Antibody Fv edits against an archelosaur Ig-like protein

Target, an Ig-like domain-containing protein from Archelosauria: MWMLPLWLWILFPGCVAVTGPRMVTGPEGGSVSVTCSYNWGYEMNGKFWCRKRSSVRCSDGFIIRTSGSEAKVQKGRFSIQDNHSLRVFTATMKNLTETDAGTYHCGVVINSWSDPRHAVEVIVSPAPRTATSTSCSWSA

Starting Fv: VH: QVQLVESGGGLVKPGGSLRLSCVSSGFTVSKSFMSWVRQAPGGGLEWVANIYGDGSPDYYVDSVKGRFTSSRDNTKNSLFLQLNSLRAEDTGIYYCTRVHGGDINWGQGTLVTVSS VL: DVVLTQSPLSLPVILGQPASISCRSSQSLINNLGQNDLNWFQQRPGQSPRRLIYKASNRDSGVPERFSGSGSGTDFTLEISRVEAEDVGIYYCMQTIQALPTFGQGTKVEIK

Co-folded model of the target and the binder:
Amino acid sequence: MWMLPLWLWILFPGCVAVTGPRMVTGPEGGSVSVTCSYNWGYEMNGKFWCRKRSSVRCSDGFIIRTSGSEAKVQKGRFSIQDNHSLRVFTATMKNLTETDAGTYHCGVVINSWSDPRHAVEVIVSPAPRTATSTSCSWSA
Amino acid sequence: QVQLVESGGGLVKPGGSLRLSCVSSGFTVSKSFMSWVRQAPGGGLEWVANIYGDGSPDYYVDSVKGRFTSSRDNTKNSLFLQLNSLRAEDTGIYYCTRVHGGDINWGQGTLVTVSS
Amino acid sequence: DVVLTQSPLSLPVILGQPASISCRSSQSLINNLGQNDLNWFQQRPGQSPRRLIYKASNRDSGVPERFSGSGSGTDFTLEISRVEAEDVGIYYCMQTIQALPTFGQGTKVEIK
Repeated sequence: MWMLPLWLWILFPGCVAVTGPRMVTGPEGGSVSVTCSYNWGYEMNGKFWCRKRSSVRCSDGFIIRTSGSEAKVQKGRFSIQDNHSLRVFTATMKNLTETDAGTYHCGVVINSWSDPRHAVEVIVSPAPRTATSTSCSWSA
Repeated sequence: QVQLVESGGGLVKPGGSLRLSCVSSGFTVSKSFMSWVRQAPGGGLEWVANIYGDGSPDYYVDSVKGRFTSSRDNTKNSLFLQLNSLRAEDTGIYYCTRVHGGDINWGQGTLVTVSS
Repeated sequence: DVVLTQSPLSLPVILGQPASISCRSSQSLINNLGQNDLNWFQQRPGQSPRRLIYKASNRDSGVPERFSGSGSGTDFTLEISRVEAEDVGIYYCMQTIQALPTFGQGTKVEIK
């Protein structure tokens, strides 16, 4: 019975098809953009952004995804856009709140069971208020 | 099963035109990275065009820019390559290819001969 | 454009013996994922090209274990550990670091 504990580097050394930053930071009330790269041959596959449930699953489906074209997809405060010639796609989250912090996936849609993905930690920093930031000395 | 069947090759004089067709089955052309690749009589392979579909720019090798134009008919699951102002160096076998999810599939090729 | 130079261009081989083909790139083929965007294709007489190796060293589905790829950056090698009669044909390296791929010149493999 393989629980897949040792498969990372031995069984499928060429399986990595998507990469991106390990971590991004954006201010509360602001936005964050994550750019992920993918391998040749995946240009016309849809690209997705989701909240991580596990290493292989999203918590609640895709937050947003492309159709495989380079058309920008906007869905509320989220957007995603692909660039085929550079083989990158960018997901953007606007109007960040503390509850947006956590681990997300950027990935490529192949089928429902084995979509290549990269985990990205999103950190939400305190808002840089200009005038009246008198309450914030102990935040942590 | 994925199938790609090219047609429309033939003998043409320099300055002439041909329209190549690639009729496909087992996949959706509009959702696939499609390409044309040609092979010269000496065996050399050249990637001629990348065809991504709606909204994405197509890419052509420099030697054919302005002379070759790709198109597709999604209702017939077909890809086309219009070859204009043909030159002797355009002689070769033209393959239609599909690239999807890391896999690559080739048609059988269609022969284009440009000779006086 | 990325230029790929294969060596040798003609390779007579003896059945059961090893064979080796070199591909040198004018630019590094390491992509944003840290992998090499270098592929090897085989074309048997009268057939369309078939991919053997992707990402420099990974065998494609159904490719015999006697084929192996190695190298990184600008220097790559395809090896056949024991040549069989069915291995006759032309072998090409191909880069995918750019949007439009380019091929090496090809290496014709023939039985002596």

The site spanned target residues Pro13 to Thr19, Ser37 to Asn45 and His84 to Arg87. Trp40 lay against both antibody chains, while CDR-L1 covered Val16 to Thr19 and Ser37 to Asn39. Antibody residues are marked HC (heavy chain) or LC (light chain), numbered sequentially along each chain; unmarked residues are the target's. All structures and binding effects here were computed, not measured.

1. LC p.Ala99Val was predicted to strengthen binding and became the baseline. This CDR-L3 residue packed against Ser85 before and after, and the branched valine may have filled the space better. Elsewhere, HC Gly102 gained a backbone hydrogen bond with Gly41, while LC Asn32 stopped packing against Ser37 and LC Met94 against Trp40.

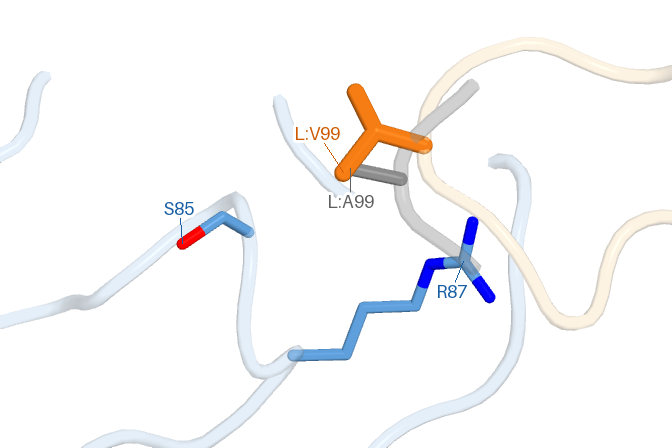
LC p.Ala99Val beside Ser85 and Arg87, with the old side chain gray, the new one orange and target residues blue. The close-ups each come from a single predicted structure, whose polar contacts are dashed; the text follows the consensus of the predictions, so the two can differ.

2. HC p.Ser32Arg, in CDR-H1, was computed to be unfavorable. Like serine, arginine only grazed Met44. HC Ile104 gained packing on Trp40, but CDR-H3 lost its hydrogen bonds to Asn45 and the one from HC Gly102 to Gly41. The long, charged side chain may have disturbed that neighboring loop.

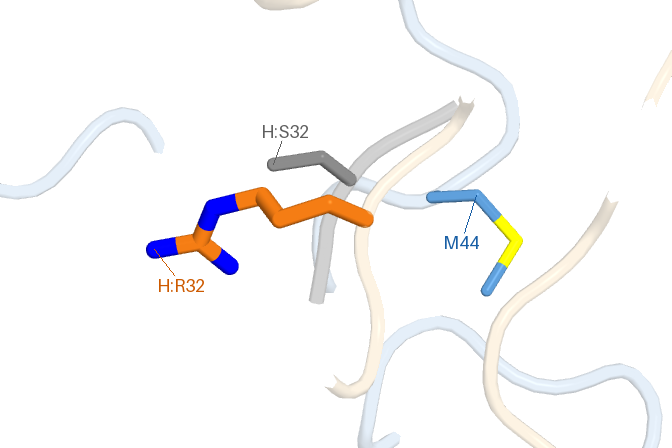
HC p.Ser32Arg near Met44.

3. The mutant combining HC p.Ile104Tyr and LC p.Tyr54His was a far poorer predicted binder. The CDR-H3 isoleucine had lightly touched Trp40, and the framework tyrosine Gly14. The mutant could not be placed reliably on the target, leaving its contacts and each edit's share unknown.

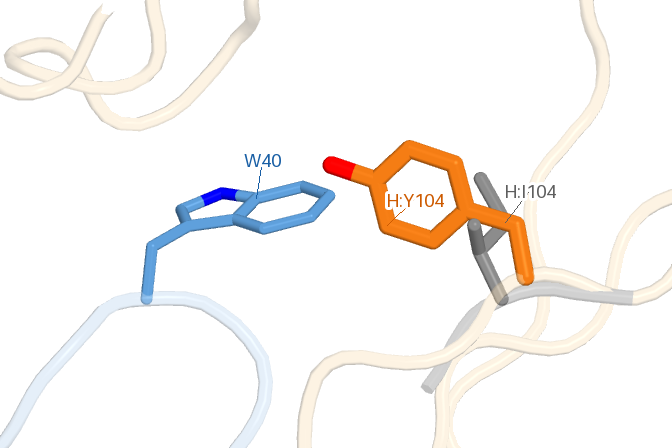
HC p.Ile104Tyr with Trp40.

4. LC p.Asn58Ser with LC p.Ile97Lys was predicted to be neutral, and the baseline stayed. In CDR-L2, serine kept a faint contact with Gly14 but not Cys15. In CDR-L3, lysine brushed Arg87 as isoleucine had. The salt bridge from LC Asp37 to Arg87 disappeared at no evident net cost.

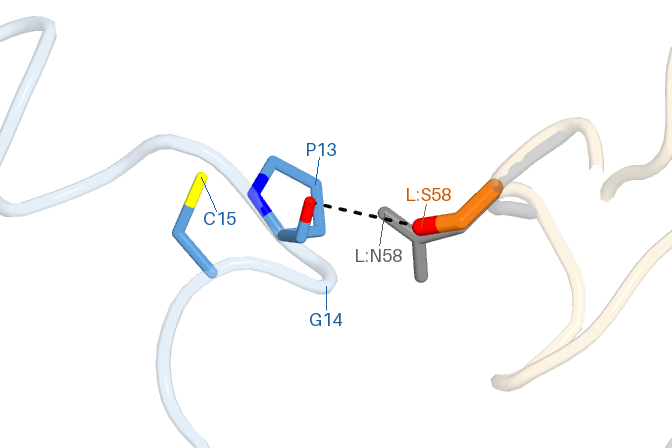
LC p.Asn58Ser alongside Pro13, Gly14 and Cys15.

5. HC p.Gly53Asp was predicted to diminish binding sharply. Both residues made only marginal contact with Met44, so the contacts did not explain the drop. CDR-H2 may have needed glycine's backbone freedom, or a carboxylate may have been poorly accommodated beside the nonpolar methionine.

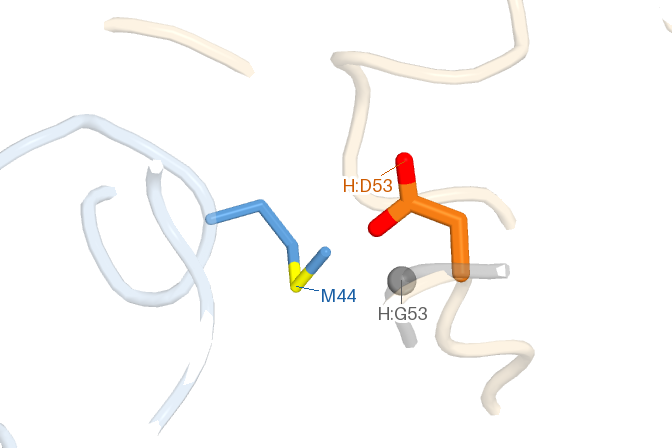
HC p.Gly53Asp next to Met44.

6. HC p.Phe33Trp was predicted to weaken binding. The larger CDR-H1 ring retained packing against Trp40, Glu43 and Met44 and added Gly41. HC Ile104 also settled against Trp40, but LC Leu33 lost Val16. The indole may have shifted the fit enough to outweigh its extra reach.

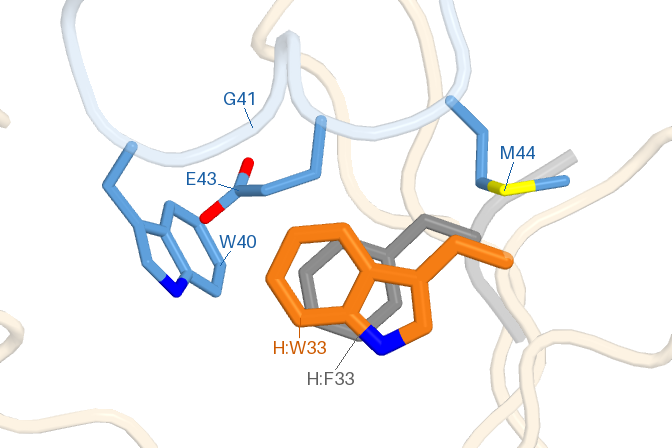
HC p.Phe33Trp among Trp40, Gly41, Glu43 and Met44.

7. Together, LC p.Gln35Glu and LC p.Gln98Gly were predicted to be deleterious. In CDR-L1, glutamate still hydrogen-bonded to Asn39 but lost the bonds to the Pro13 and Val16 backbone, plausibly because a carboxylate cannot donate to carbonyls as an amide can. The CDR-L3 glycine preserved the backbone bond to Arg87. HC Ile104 gained Trp40 packing, while the HC His100–Asn45, HC Gly102–Gly41 and LC Asp37–Arg87 interactions were lost. Neither edit was isolated.

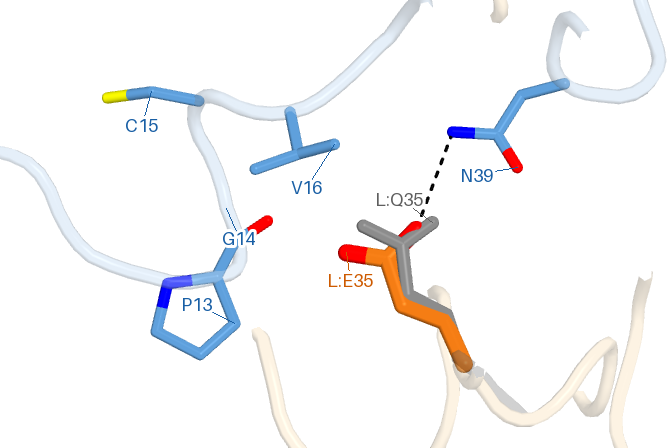
LC p.Gln35Glu with Pro13 to Val16 and Asn39.

8. LC p.Asp37Asn was computed to be strongly unfavorable. Removing the charge reduced the Arg87 salt bridge to a glancing contact. LC Asn31 also lost its hydrogen bond to Asn39, and LC Leu33 its packing against Val16 and Ala17. Since mutant 4 had lost the bridge harmlessly, this wider loosening of CDR-L1 may have mattered more.

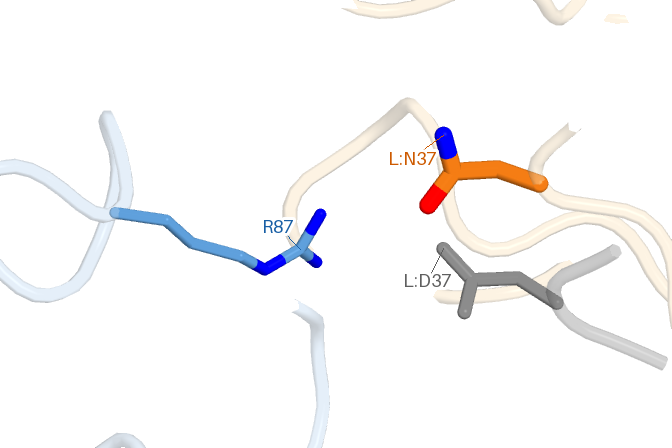
LC p.Asp37Asn facing Arg87.

9. LC p.Tyr54Val left predicted binding essentially unchanged and was not kept. The shorter framework residue gave up tyrosine's faint contact with Gly14, and the LC Asp37–Arg87 bridge again vanished. The ring seemed to contribute little.

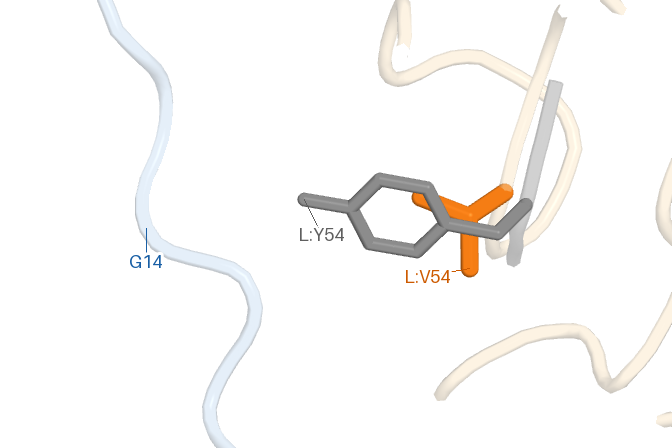
LC p.Tyr54Val near Gly14.

10. HC p.Tyr59Leu plus LC p.Val99Tyr was predicted to weaken binding greatly. The CDR-H2 leucine lost tyrosine's light touch on Ser85, while the new LC tyrosine packed there as valine had. HC Ile104 gained Trp40 packing. These small changes did not account for the loss; crowding by the new ring or removal of the old one could have contributed.

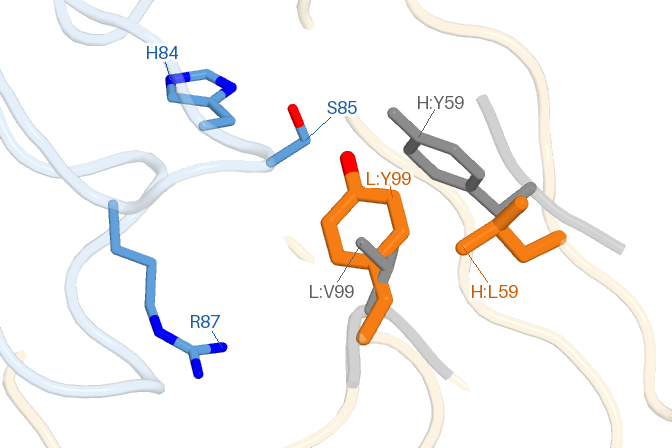
LC p.Val99Tyr and HC p.Tyr59Leu with His84, Ser85 and Arg87.

11. HC p.Gly55Asp with HC p.Gly102Asn was predicted to be beneficial, and both entered the baseline. In CDR-H2, aspartate just reached Ser69, where glycine had made no lasting contact. In CDR-H3, asparagine traded the Gly41 backbone bond for a light contact with Tyr42, and HC His100 and HC Gly101 lost their bonds to Asn45. The contacts did not explain the gain. Replacing glycines may have steadied the loops, but neither edit could be credited alone.

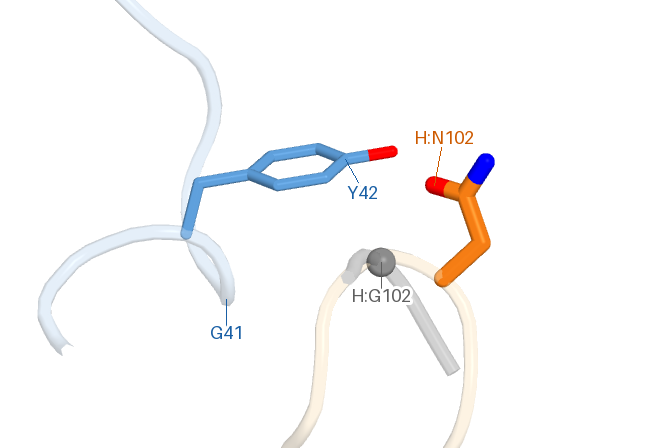
HC p.Gly102Asn beside Gly41 and Tyr42.

12. LC p.Pro101Thr produced a much poorer predicted binder. The CDR-L3 proline had packed against Trp40, and with threonine no dependable binding arrangement emerged. Proline probably supplied both a nonpolar surface for the indole and a constraint on the loop's shape.

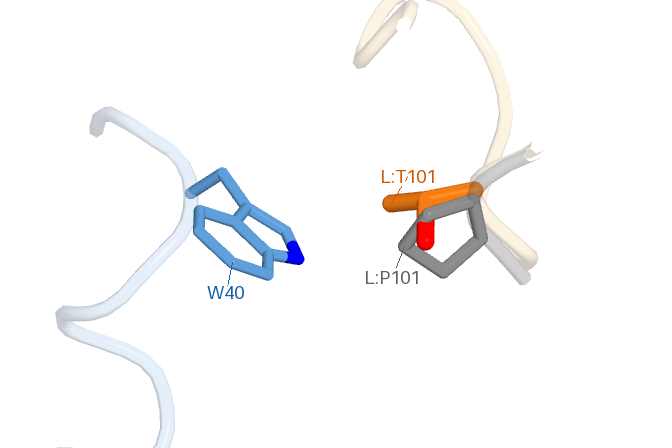
LC p.Pro101Thr, laid onto the earlier design's pose, with Trp40.

13. HC p.Ser56Val was predicted to be neutral, so serine stayed. This CDR-H2 residue had skimmed Ser69, Glu70 and His84, whereas valine packed against Ser69 and His84. Closer nonpolar contact with these polar residues apparently offered no net advantage.

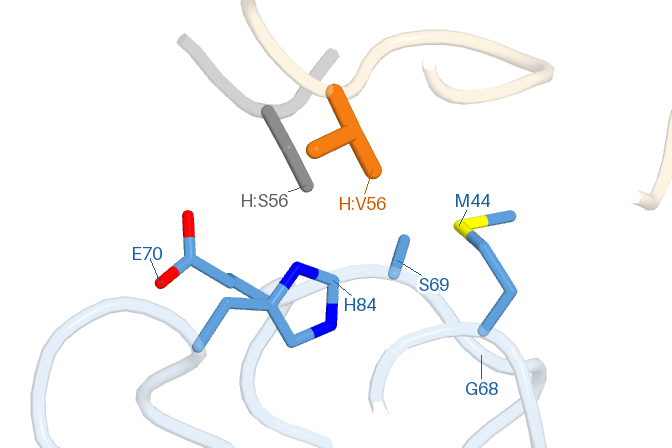
HC p.Ser56Val near Ser69, Glu70 and His84.

14. HC p.His100Gln with LC p.Gln98Gly was predicted to boost binding, and the pair was carried forward. In CDR-H3, histidine had only brushed Gly41 and Asn45; glutamine hydrogen-bonded to Asn45, perhaps helped by its flexible amide. LC Gly98 kept the backbone bond to Arg87, and LC Ile97 gained one. Credit could not be divided, although glycine's presence here pointed to LC Glu35 as the likelier liability in mutant 7.

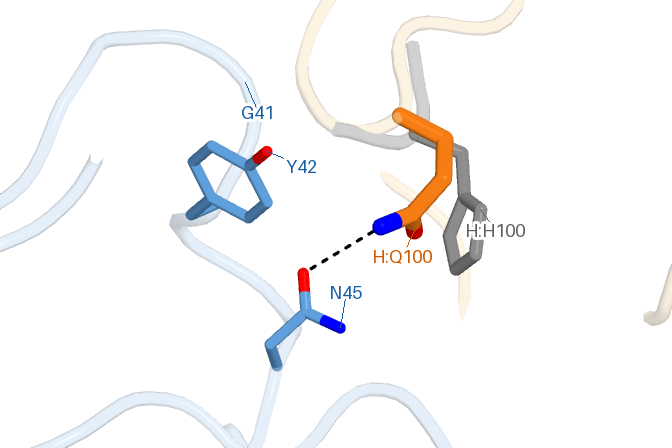
HC p.His100Gln with Gly41, Tyr42 and Asn45.

15. LC p.Ile97Val made no appreciable difference to predicted binding and was not adopted. Both residues bonded to Arg87 through their backbone, an interaction that should depend little on one methylene group.

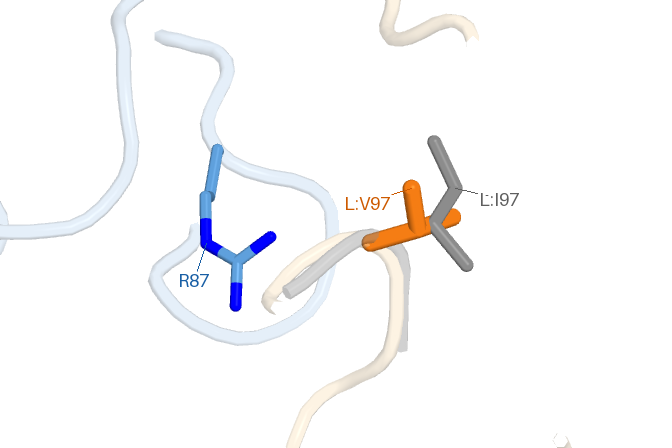
LC p.Ile97Val beside Arg87.

16. The combination of HC p.Tyr59Trp and LC p.Leu33Phe was computed to be unfavorable. Tryptophan packed against Ser85, which tyrosine had only grazed, and HC Phe33 gained Met44. The CDR-L1 phenylalanine covered the same stretches as leucine, Val16 to Thr19 and Ser37 to Asn39. The contacts gave no clear cause, though either larger ring might have strained the fit.

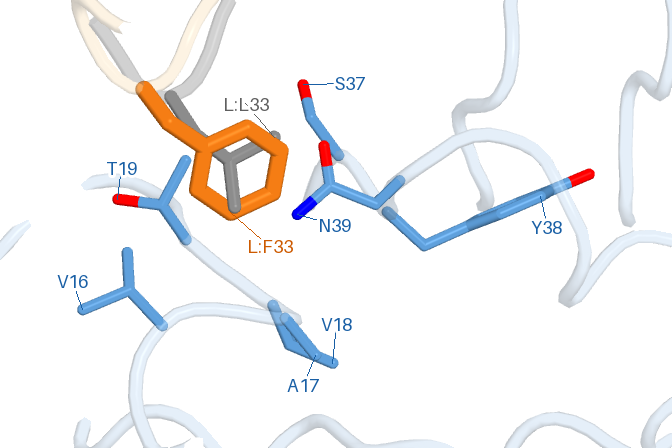
LC p.Leu33Phe against Val16 to Thr19 and Ser37 to Asn39.

Mutant 14 was the best design and a far better predicted binder than the start, with a confidently modelled interface. It carried HC p.Gly55Asp, HC p.His100Gln, HC p.Gly102Asn, LC p.Gln98Gly and LC p.Ala99Val.

Final Fv: VH: QVQLVESGGGLVKPGGSLRLSCVSSGFTVSKSFMSWVRQAPGGGLEWVANIYGDDSPDYYVDSVKGRFTSSRDNTKNSLFLQLNSLRAEDTGIYYCTRVQGNDINWGQGTLVTVSS VL: DVVLTQSPLSLPVILGQPASISCRSSQSLINNLGQNDLNWFQQRPGQSPRRLIYKASNRDSGVPERFSGSGSGTDFTLEISRVEAEDVGIYYCMQTIGVLPTFGQGTKVEIK

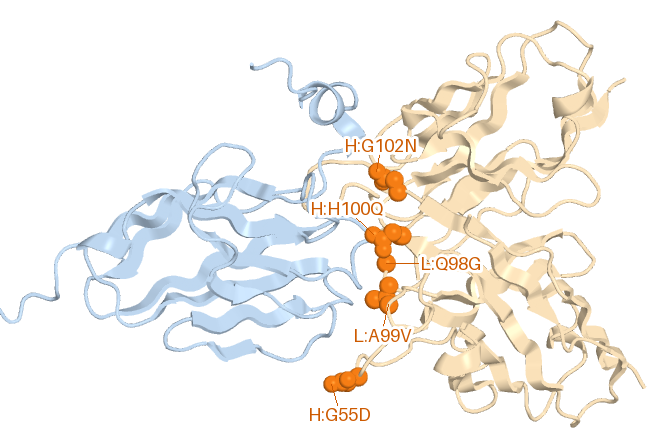
The whole final complex, with the target pale blue, the binder pale orange and side chains that differ from the start as orange spheres.

For this target, the predictions favored a nonpolar enclosure for Trp40, formed by HC Phe33, HC Trp47, HC Val99, LC Thr96 and LC Pro101, with HC Tyr52 against Glu43 and Met44. The best design placed LC Leu33 across the Val16 to Thr19 and Ser37 to Asn39 stretches, flanked by hydrogen-bonding amides at LC 31, 32 and 35. It met Ser85 with a compact valine at LC 99, Asn45 with glutamine at HC 100, and Gly41 with the HC Gly101 backbone. Arg87 was held by the backbone of LC 96 to 98; aspartate remained preferable to asparagine at LC 37, although its salt bridge was absent from the final model.

The predictions tolerated the substitutions tried at HC 56 and LC 54 (valine), and at LC 97. They disfavored charged replacements at HC 32 and HC 53, tryptophan at HC 33 and threonine in place of LC Pro101. Paired edits also counseled caution over glutamate at LC 35 and bulkier rings at LC 33, LC 99, HC 59 and HC 104.